The target is Nep1/mra1 from Anaeramoeba flamelloides.

Target sequence: MTTSMKRKRTRNKKNEKGVIVVLENASLETIKIDNRNELLNFDSHKKILAKKGEDISKARPDIVHLSLLALLDSPLNKSGKLRIYIHTQKNILIEVNPTIRLPRTFKRFAGLMVSLLNKRSIYVSESEEVLLRIINNPVTQYFPPKSKVYHCSYKSEKLVDLTDFIPIVQKNPTVYVIGAMPHGSLNIDWADETISVSEYSLSTQATCARLCFAYEKFFGIV

Starting nanobody, numbered sequentially along the chain: QVQLQESGGGLVQAGGSLRLSCAASGRTSSLYGMGWFRQAPGKEREFVATINLGGGSTYYTDSVKGRFTISRDNAKNTVYLQMNSLKPDDTAVYYCAALEEWLDYYGILHLYDYWGQGTQVTVSS

Predicted starting complex, target first:
Amino acid sequence: MTTSMKRKRTRNKKNEKGVIVVLENASLETIKIDNRNELLNFDSHKKILAKKGEDISKARPDIVHLSLLALLDSPLNKSGKLRIYIHTQKNILIEVNPTIRLPRTFKRFAGLMVSLLNKRSIYVSESEEVLLRIINNPVTQYFPPKSKVYHCSYKSEKLVDLTDFIPIVQKNPTVYVIGAMPHGSLNIDWADETISVSEYSLSTQATCARLCFAYEKFFGIV
Amino acid sequence: QVQLQESGGGLVQAGGSLRLSCAASGRTSSLYGMGWFRQAPGKEREFVATINLGGGSTYYTDSVKGRFTISRDNAKNTVYLQMNSLKPDDTAVYYCAALEEWLDYYGILHLYDYWGQGTQVTVSS
């Protein structure tokens, strides 16, 4: 892995009381169409793969794109209180630099992901600063000591109001695992608890935004 | 929408010079960057040079630094690539490309919104 990150990276190395979000089961993989690598996605590839008998309705990298925008654009992230990991369906683990300016349109995001999956790292073009990096599994090795891991799932019997929940749990470093998929549920056996953050079923993006806002209120970030 | 038209390609001897032009037309006020990529036969299209249309900063791939200069004519929405000390390895189709959003990772071809048709540059020994 490219290791030089020293030019502009000091914020997340301080002993800061922040929060970690892991986007799990993300659909990020390439497909080769006419000798070009593309990011596999339902809207672009459904007809071609249906002729081959393949159903790719779960190939939804747009969910990852929207969720990353919600996380990266949040005041929580801009204040240096958020770390983000993405774990894909193909067991690829991605570390996201909180300073990255993510493309706003899906077409550009897809191109960036193809480049990342091929080259394993994305750098600032004029420096050795890493913006995206494929790193070694498991993700748990990167958590601070004594971290508590919460899997966010609508189906959990433990419905919490985040505004009441966060003051109680923030005495430990806190990790939230959120599925980045359109349907289904995850079994996250390394999570300490599974919680629900709304009595309504929310998109991944909406769950990320709700979590960030609750932490912003807790930290007093406006 | 933006249209890009390259010109200035041709045959030149090694050590010679050539100037490529790329004229942009249409909604050019939306552009934040313009640049050049090239593709040799059997190879992938690769980044050559780009210019930030806001601040005028220029950037080059290592193999052309010191030999190629990208510049612009603000009045004509035109970007130039001055290629000096040409080598046979510079033989390629050169494509003009344009960006509607300036990002720190500007050497990734998938991020360019608009492309020209290409102009052939051939450097003979």
């Amino acid at each position: 892995m490219t290791t030089s990150m020293k030019r502009k990276r000091t914020r997340n190395k301080k002993n800061e009381k922040g929060v970690i979000v892991v986007l799990e089961n993300a659909s990020l993989e390439t497909i080769k169409i006419d000798n070009r690598n593309e990011l596999l996605n339902f809207d672009s590839h459904k007809k071609i793969l249906a002729k081959k008998g393949e159903d790719i309705s779960k190939a939804r990298p747009d969910i990852v794109h929207l969720s990353l925008l919600a996380l990266l654009d949040s005041p929580l992230n801009k204040s240096g209180k958020l770390r983000i990991y993405i774990h894909t369906q193909k067991n690829i683990l991605i570390e996201v630099n909180p300073t990255i300016r993510l493309p706003r349109t899906f077409k550009r995001f897809a191109g960036l992901m193809v480049s990342l999956l091929n080259k394993r790292s994305i750098y600032v073009s004029e420096s050795e600063e890493v913006l995206l990096r494929i790193i070694n599994n498991p993700v748990t090795q990167y958590f601070p000591p004594k971290s508590k891991v919460y899997h966010c799932s609508y189906k959990s019997e433990k419905l919490v109001d985040l505004t009441d929940f966060i003051p109680i749990v923030q005495k430990n470093p806190t990790v939230y695992v959120i599925g980045a998929m359109p349907h289904g549920s995850l079994n996250i056996d390394w999570a300490d608890e599974t919680i629900s953050v709304s009595e309504y079923s929310l998109s991944t993006q909406a769950t990320c935004a709700r979590l960030c806002f609750a932490y912003e209120k807790f930290f007093g970030i406006v | 929408q933006v249209q890009l038209q390259e010109s200035g390609g041709g045959l030149v001897q090694a050590g010679g010079s050539l100037r490529l032009s790329c004229a942009a037309s249409g909604r050019t006020s939306s552009l934040y960057g313009m640049g050049w990529f090239r593709q040799a036969p059997g190879k992938e299209r690769e980044f050559v040079a780009t210019i930030n249309l806001g601040g005028g900063s220029t950037y080059y791939t290592d193999s052309v630094k010191g030999r190629f200069t990208i510049s612009r004519d603000n009045a004509k929405n035109t970007v130039y690539l001055q290629m000096n000390s040409l080598k046979p390895d510079d033989t390629a189709v050169y494509y003009c490309a344009a960006l509607e959003e300036w990002l720190d990772y500007y050497g990734i071809l998938h991020l360019y919104d608009y492309w020209g048709q290409g102009t052939q540059v051939t450097v003979s020994s």

Every structure and outcome here is computed rather than measured, so any statement about binding is a prediction from a modeled interface.

The first variant changes two residues in the binder's CDR3 loop, leucine 103 to tryptophan and tyrosine 105 to isoleucine, and ranks lower than the starting design. Originally, Leu103 rests against the target's Arg101 and Pro103. Tyr105 nestles among the target's Ile100, Leu112, Ile122 and Leu131 and hydrogen bonds to the backbone of Arg101. The variant has no reliable docked arrangement, and either mutation could be responsible.

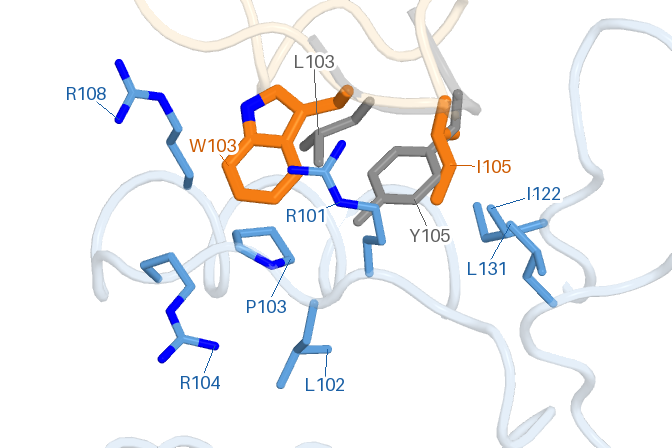
Leucine 103 to tryptophan and tyrosine 105 to isoleucine near the target's Arg101, Pro103, Ile122 and Leu131, with old side chains gray, new ones orange and target residues blue. Each close-up shows one of several predicted models, with close polar atoms joined by dashes; the text goes by what most predictions agree on, which may be fewer bonds.

Changing only tyrosine 105 to threonine is predicted to destabilize the complex, and the binding geometry is again uncertain. Threonine keeps a hydroxyl but is probably too short to fill the hydrophobic patch or reach the target's backbone.

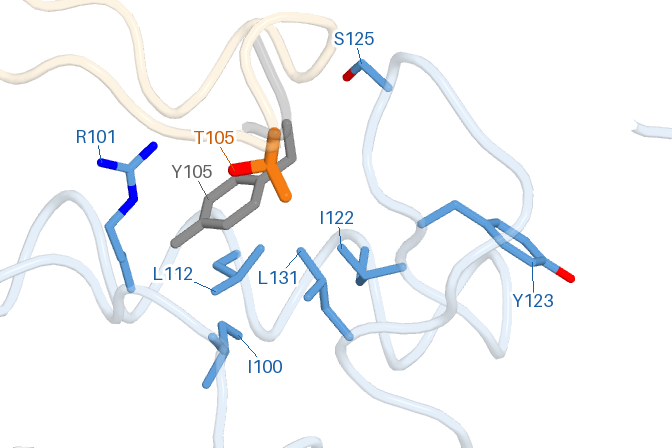
Tyrosine 105 to threonine, with the target's Ile100, Arg101, Leu112 and Ile122.

Tyrosine 105 to isoleucine, paired with isoleucine 108 to phenylalanine, underperforms in silico. The binder's Ile108, also in CDR3, originally touches the target's Ile122. Adding a ring there does not make up for removing one at 105, and the new contacts cannot be placed with confidence.

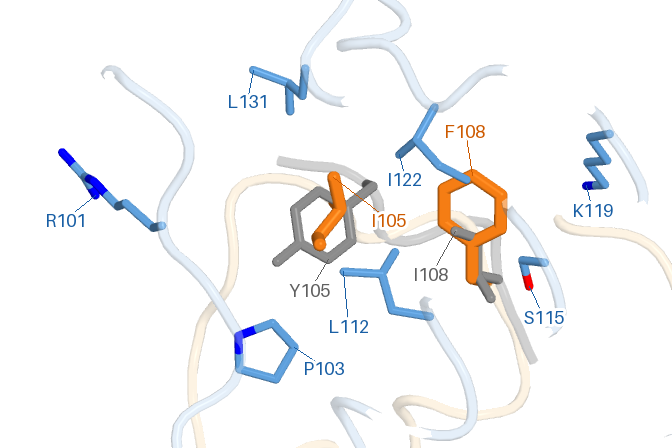
Tyrosine 105 to isoleucine and isoleucine 108 to phenylalanine, with the target's Leu112, Ser115, Ile122 and Leu131.

With leucine 103 to phenylalanine, the nanobody is expected to be a stronger binder. Where leucine met the target's Arg101 and Pro103, the ring lies against Pro103 and the helix residue Arg108. Arg101 gains a salt bridge and packing from the binder's Glu101, plus a hydrogen bond from the backbone of Trp102. A flat aromatic face suits proline and arginine, and may help settle the neighboring loop. This becomes the running best.

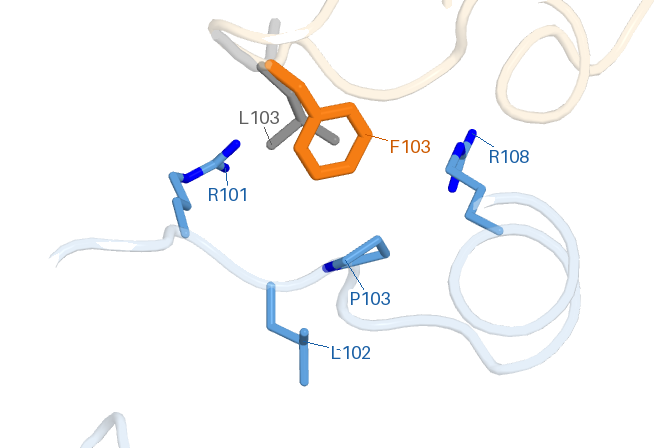
Leucine 103 to phenylalanine, with the target's Arg101, Pro103 and Arg108.

Tyrosine 105 to valine together with aspartate 113 to glutamate ranks far lower, with no dependable docking. Asp113, late in CDR3, had formed a salt bridge with the target's Arg108. Glutamate keeps the charge on a longer arm, while valine gives up most of tyrosine's bulk. Their effects cannot be separated.

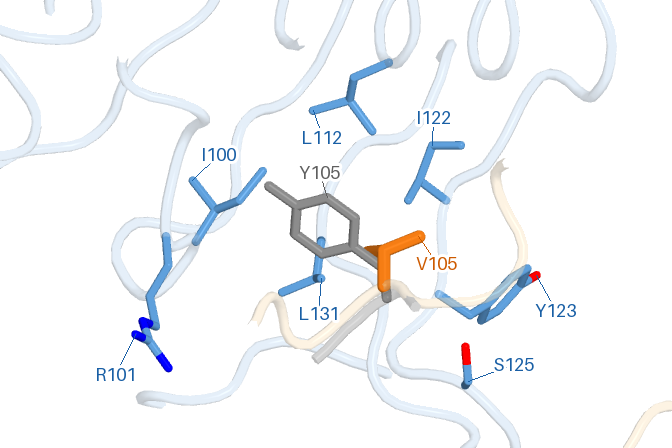
Tyrosine 105 to valine, with the target's Ile100, Leu112, Ile122 and Leu131.

On its own, aspartate 113 to asparagine is predicted to destabilize the complex severely, leaving the binder's placement unresolved. Asparagine is nearly the same size but neutral, which suggests that the salt bridge to the target's Arg108 is an important anchor.

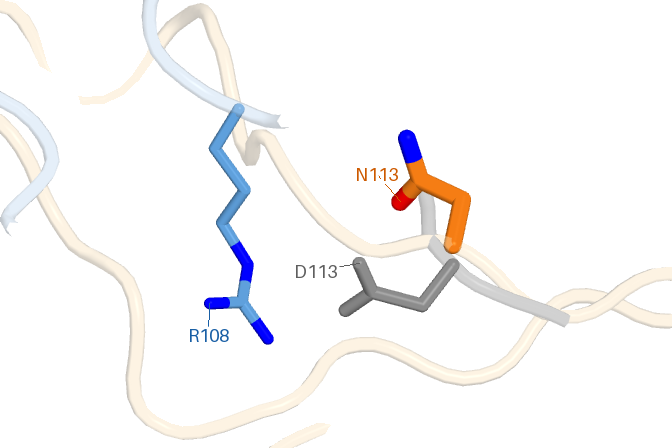
Aspartate 113 to asparagine, laid onto the earlier design's pose beside the target's Arg108.

Shortening the binder's glutamate 101 to aspartate leaves the ranking about the same. This CDR3 glutamate bridges to both Arg101 and Arg108 of the target, whereas aspartate retains only the bridge to Arg101. A new salt bridge between the binder's framework Lys65 and the target's Glu126 may offset the loss. The running best keeps glutamate.

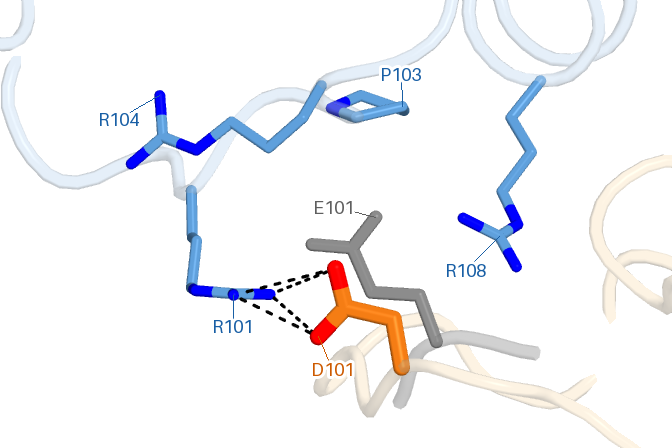
Glutamate 101 to aspartate, with the target's Arg101 and Arg108.

Tyrosine 105 to arginine is expected to give a much weaker binder, and no convincing complex emerges. Arginine has length, but it would bring a positive charge into a hydrophobic patch close to the target's own arginines, a likely mismatch.

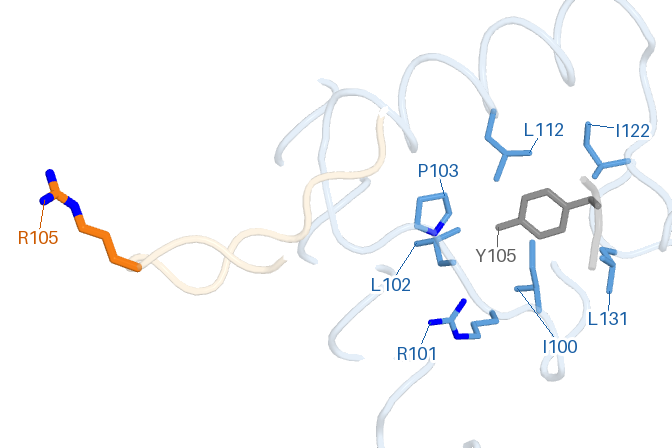
Tyrosine 105 to arginine, laid onto the earlier design's pose near the target's Ile100, Arg101, Leu112 and Ile122.

In CDR3, tyrosine 106 to proline outperforms the running best in silico and replaces it. Tyrosine packed against and hydrogen bonded to the target's Ser125 and Glu126, while proline simply leans on Ser125. Elsewhere, the binder's Tyr59 gains contact with Ser125, Phe103 reaches Arg101, and Ile108 shifts from Ile122 to Leu112. Proline restricts the backbone, so it may hold the loop in a shape worth more than the lost hydrogen bonds.

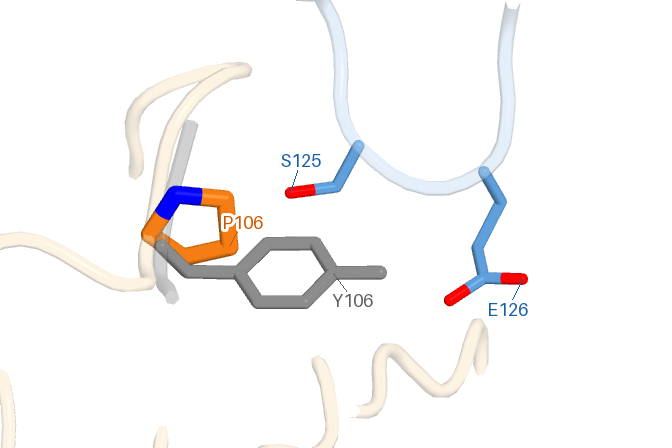
Tyrosine 106 to proline, with the target's Ser125 and Glu126.

Glycine 55 to serine and histidine 110 to serine together are predicted to stabilize the complex, and both carry forward. Position 55, in CDR2, has no lasting contact with the target before or after. In CDR3, His110 sat against the target's Gly111, whereas Ser110 packs against Arg108 and hydrogen bonds to its backbone. A small polar residue plausibly fits closer to this helix, though neither mutation is tested alone.

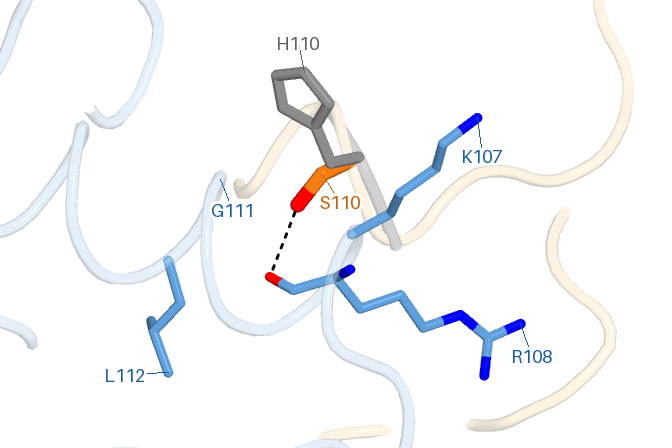
Histidine 110 to serine, with the target's Arg108 and Gly111.

Returning phenylalanine 103 to leucine ranks lower. The ring in the running best covers the target's Arg101 and Pro103, but leucine keeps only Arg101. This supports the idea that a broad, flat side chain is useful here.

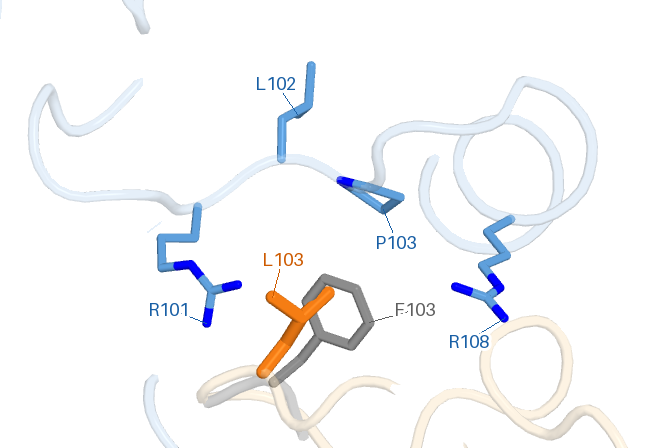
Phenylalanine 103 to leucine, with the target's Arg101 and Pro103.

Phenylalanine 103 to isoleucine underperforms by a wide margin in silico. It loses the target's Pro103 and only grazes Arg101. Hydrophobicity alone seems insufficient, and branching next to the backbone may make isoleucine a poorer fit than leucine.

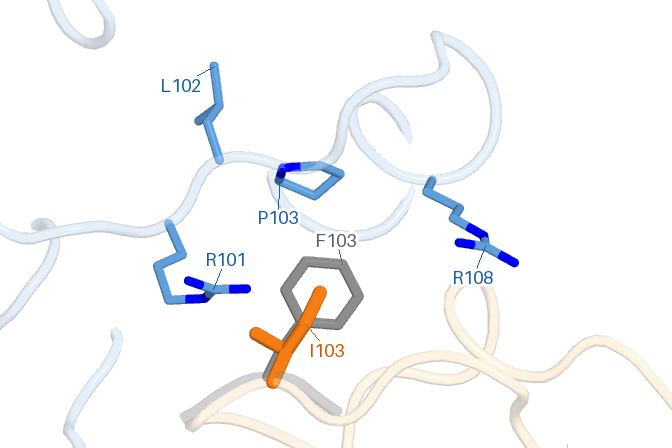
Phenylalanine 103 to isoleucine, with the target's Arg101 and Pro103.

A much weaker binder is also expected from phenylalanine 103 to glutamine. The flexible, polar side chain makes only glancing contact with the target's Arg101, whose salt bridge passes from the binder's Glu101 to Asp104. That exchange apparently cannot replace the ring's packing.

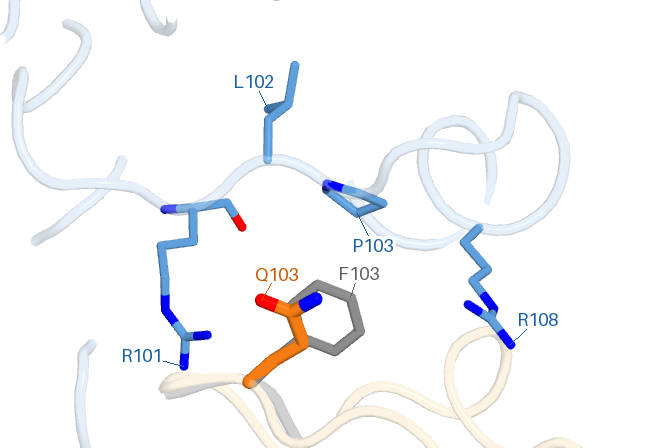
Phenylalanine 103 to glutamine, with the target's Arg101 and Pro103.

Combining glutamate 101 to glutamine with aspartate 104 to alanine, both in CDR3, is predicted to destabilize the complex. Gln101 has only a hydrogen bond to the target's Arg108 in place of the salt bridges, and the binder's Phe103 loses touch with Arg101. Ala104 preserves aspartate's packing on the target's Val124 and its backbone hydrogen bond with Ser125. The contacts point toward position 101, but removing either negative charge could matter beside these arginines.

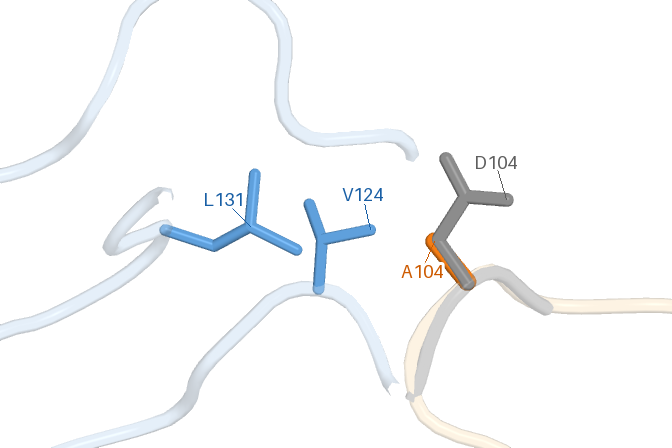
Aspartate 104 to alanine, with the target's Val124 and Leu131.

Proline 106 to aspartate ranks lower. Aspartate replaces proline's packing with backbone and side-chain hydrogen bonds to the target's Ser125, and the binder's Ile108 picks up Gly111 and Ser115. These gains do not explain the drop. As with tyrosine here, hydrogen bonds may count for less than proline's rigidity.

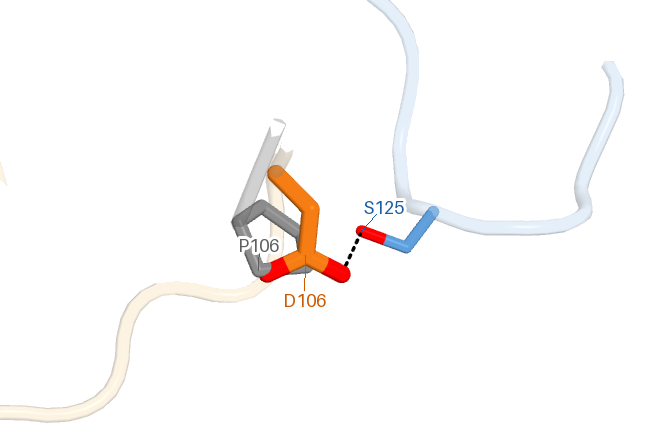
Proline 106 to aspartate, with the target's Ser125.

In CDR2, tyrosine 59 to alanine outperforms the running best in silico and is kept. Tyrosine lay against the target's Ser125 and Glu126, and alanine touches only Glu126. The contacts offer no clear reason for the gain, although less bulk may let this loop of the target sit more comfortably against the nanobody.

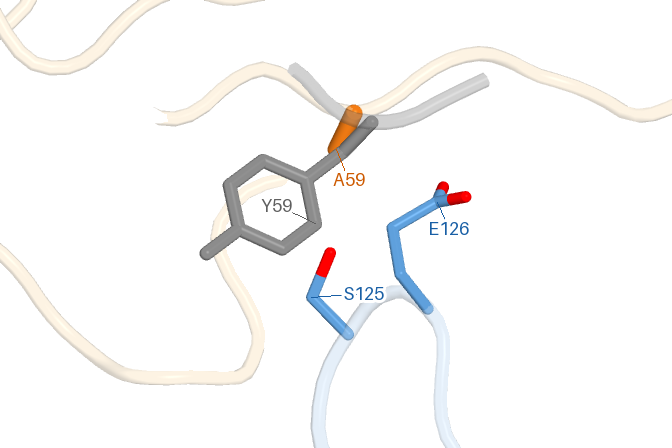
Tyrosine 59 to alanine, with the target's Ser125 and Glu126.

That design is the best overall, ranking far higher than the start with a confidently predicted interface. It carries glycine 55 to serine, tyrosine 59 to alanine, leucine 103 to phenylalanine, tyrosine 106 to proline and histidine 110 to serine.

Final sequence: QVQLQESGGGLVQAGGSLRLSCAASGRTSSLYGMGWFRQAPGKEREFVATINLGSGSTAYTDSVKGRFTISRDNAKNTVYLQMNSLKPDDTAVYYCAALEEWFDYPGILSLYDYWGQGTQVTVSS

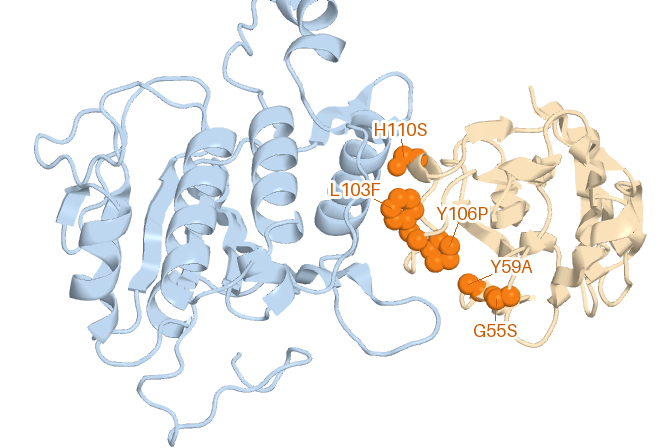
The whole final complex, with the target pale blue, the binder pale orange and side chains that differ from the start as orange spheres.

For this target, the predictions favor an interface carried by CDR3, with aromatic rings and acidic side chains at its center. The binder's Tyr105 fills the patch formed by the target's Ile100, Pro103, Leu112, Ile122 and Leu131, while Phe103 covers Arg101 and Pro103. The target's Arg108 pairs with the binder's Asp113, and both arginines pair with Glu101, where aspartate is also tolerated.

Around that core, the modeled complex favors compact residues on the binder: proline at 106, alanine at 59 and, with less certainty, serine at 110. The backbone at 104 bonds to the target's Ser125. The framework helps at the edges, with Tyr60 and Lys65 engaging the target's Glu126, and Glu44 its Asn37.

The predictions argue against small or positively charged residues at binder position 105, aliphatic or polar replacements for Phe103, and neutralizing the acids that face the arginines. They also caution against trading Pro106 for extra hydrogen bonds, since more contacts do not always mean a higher ranking.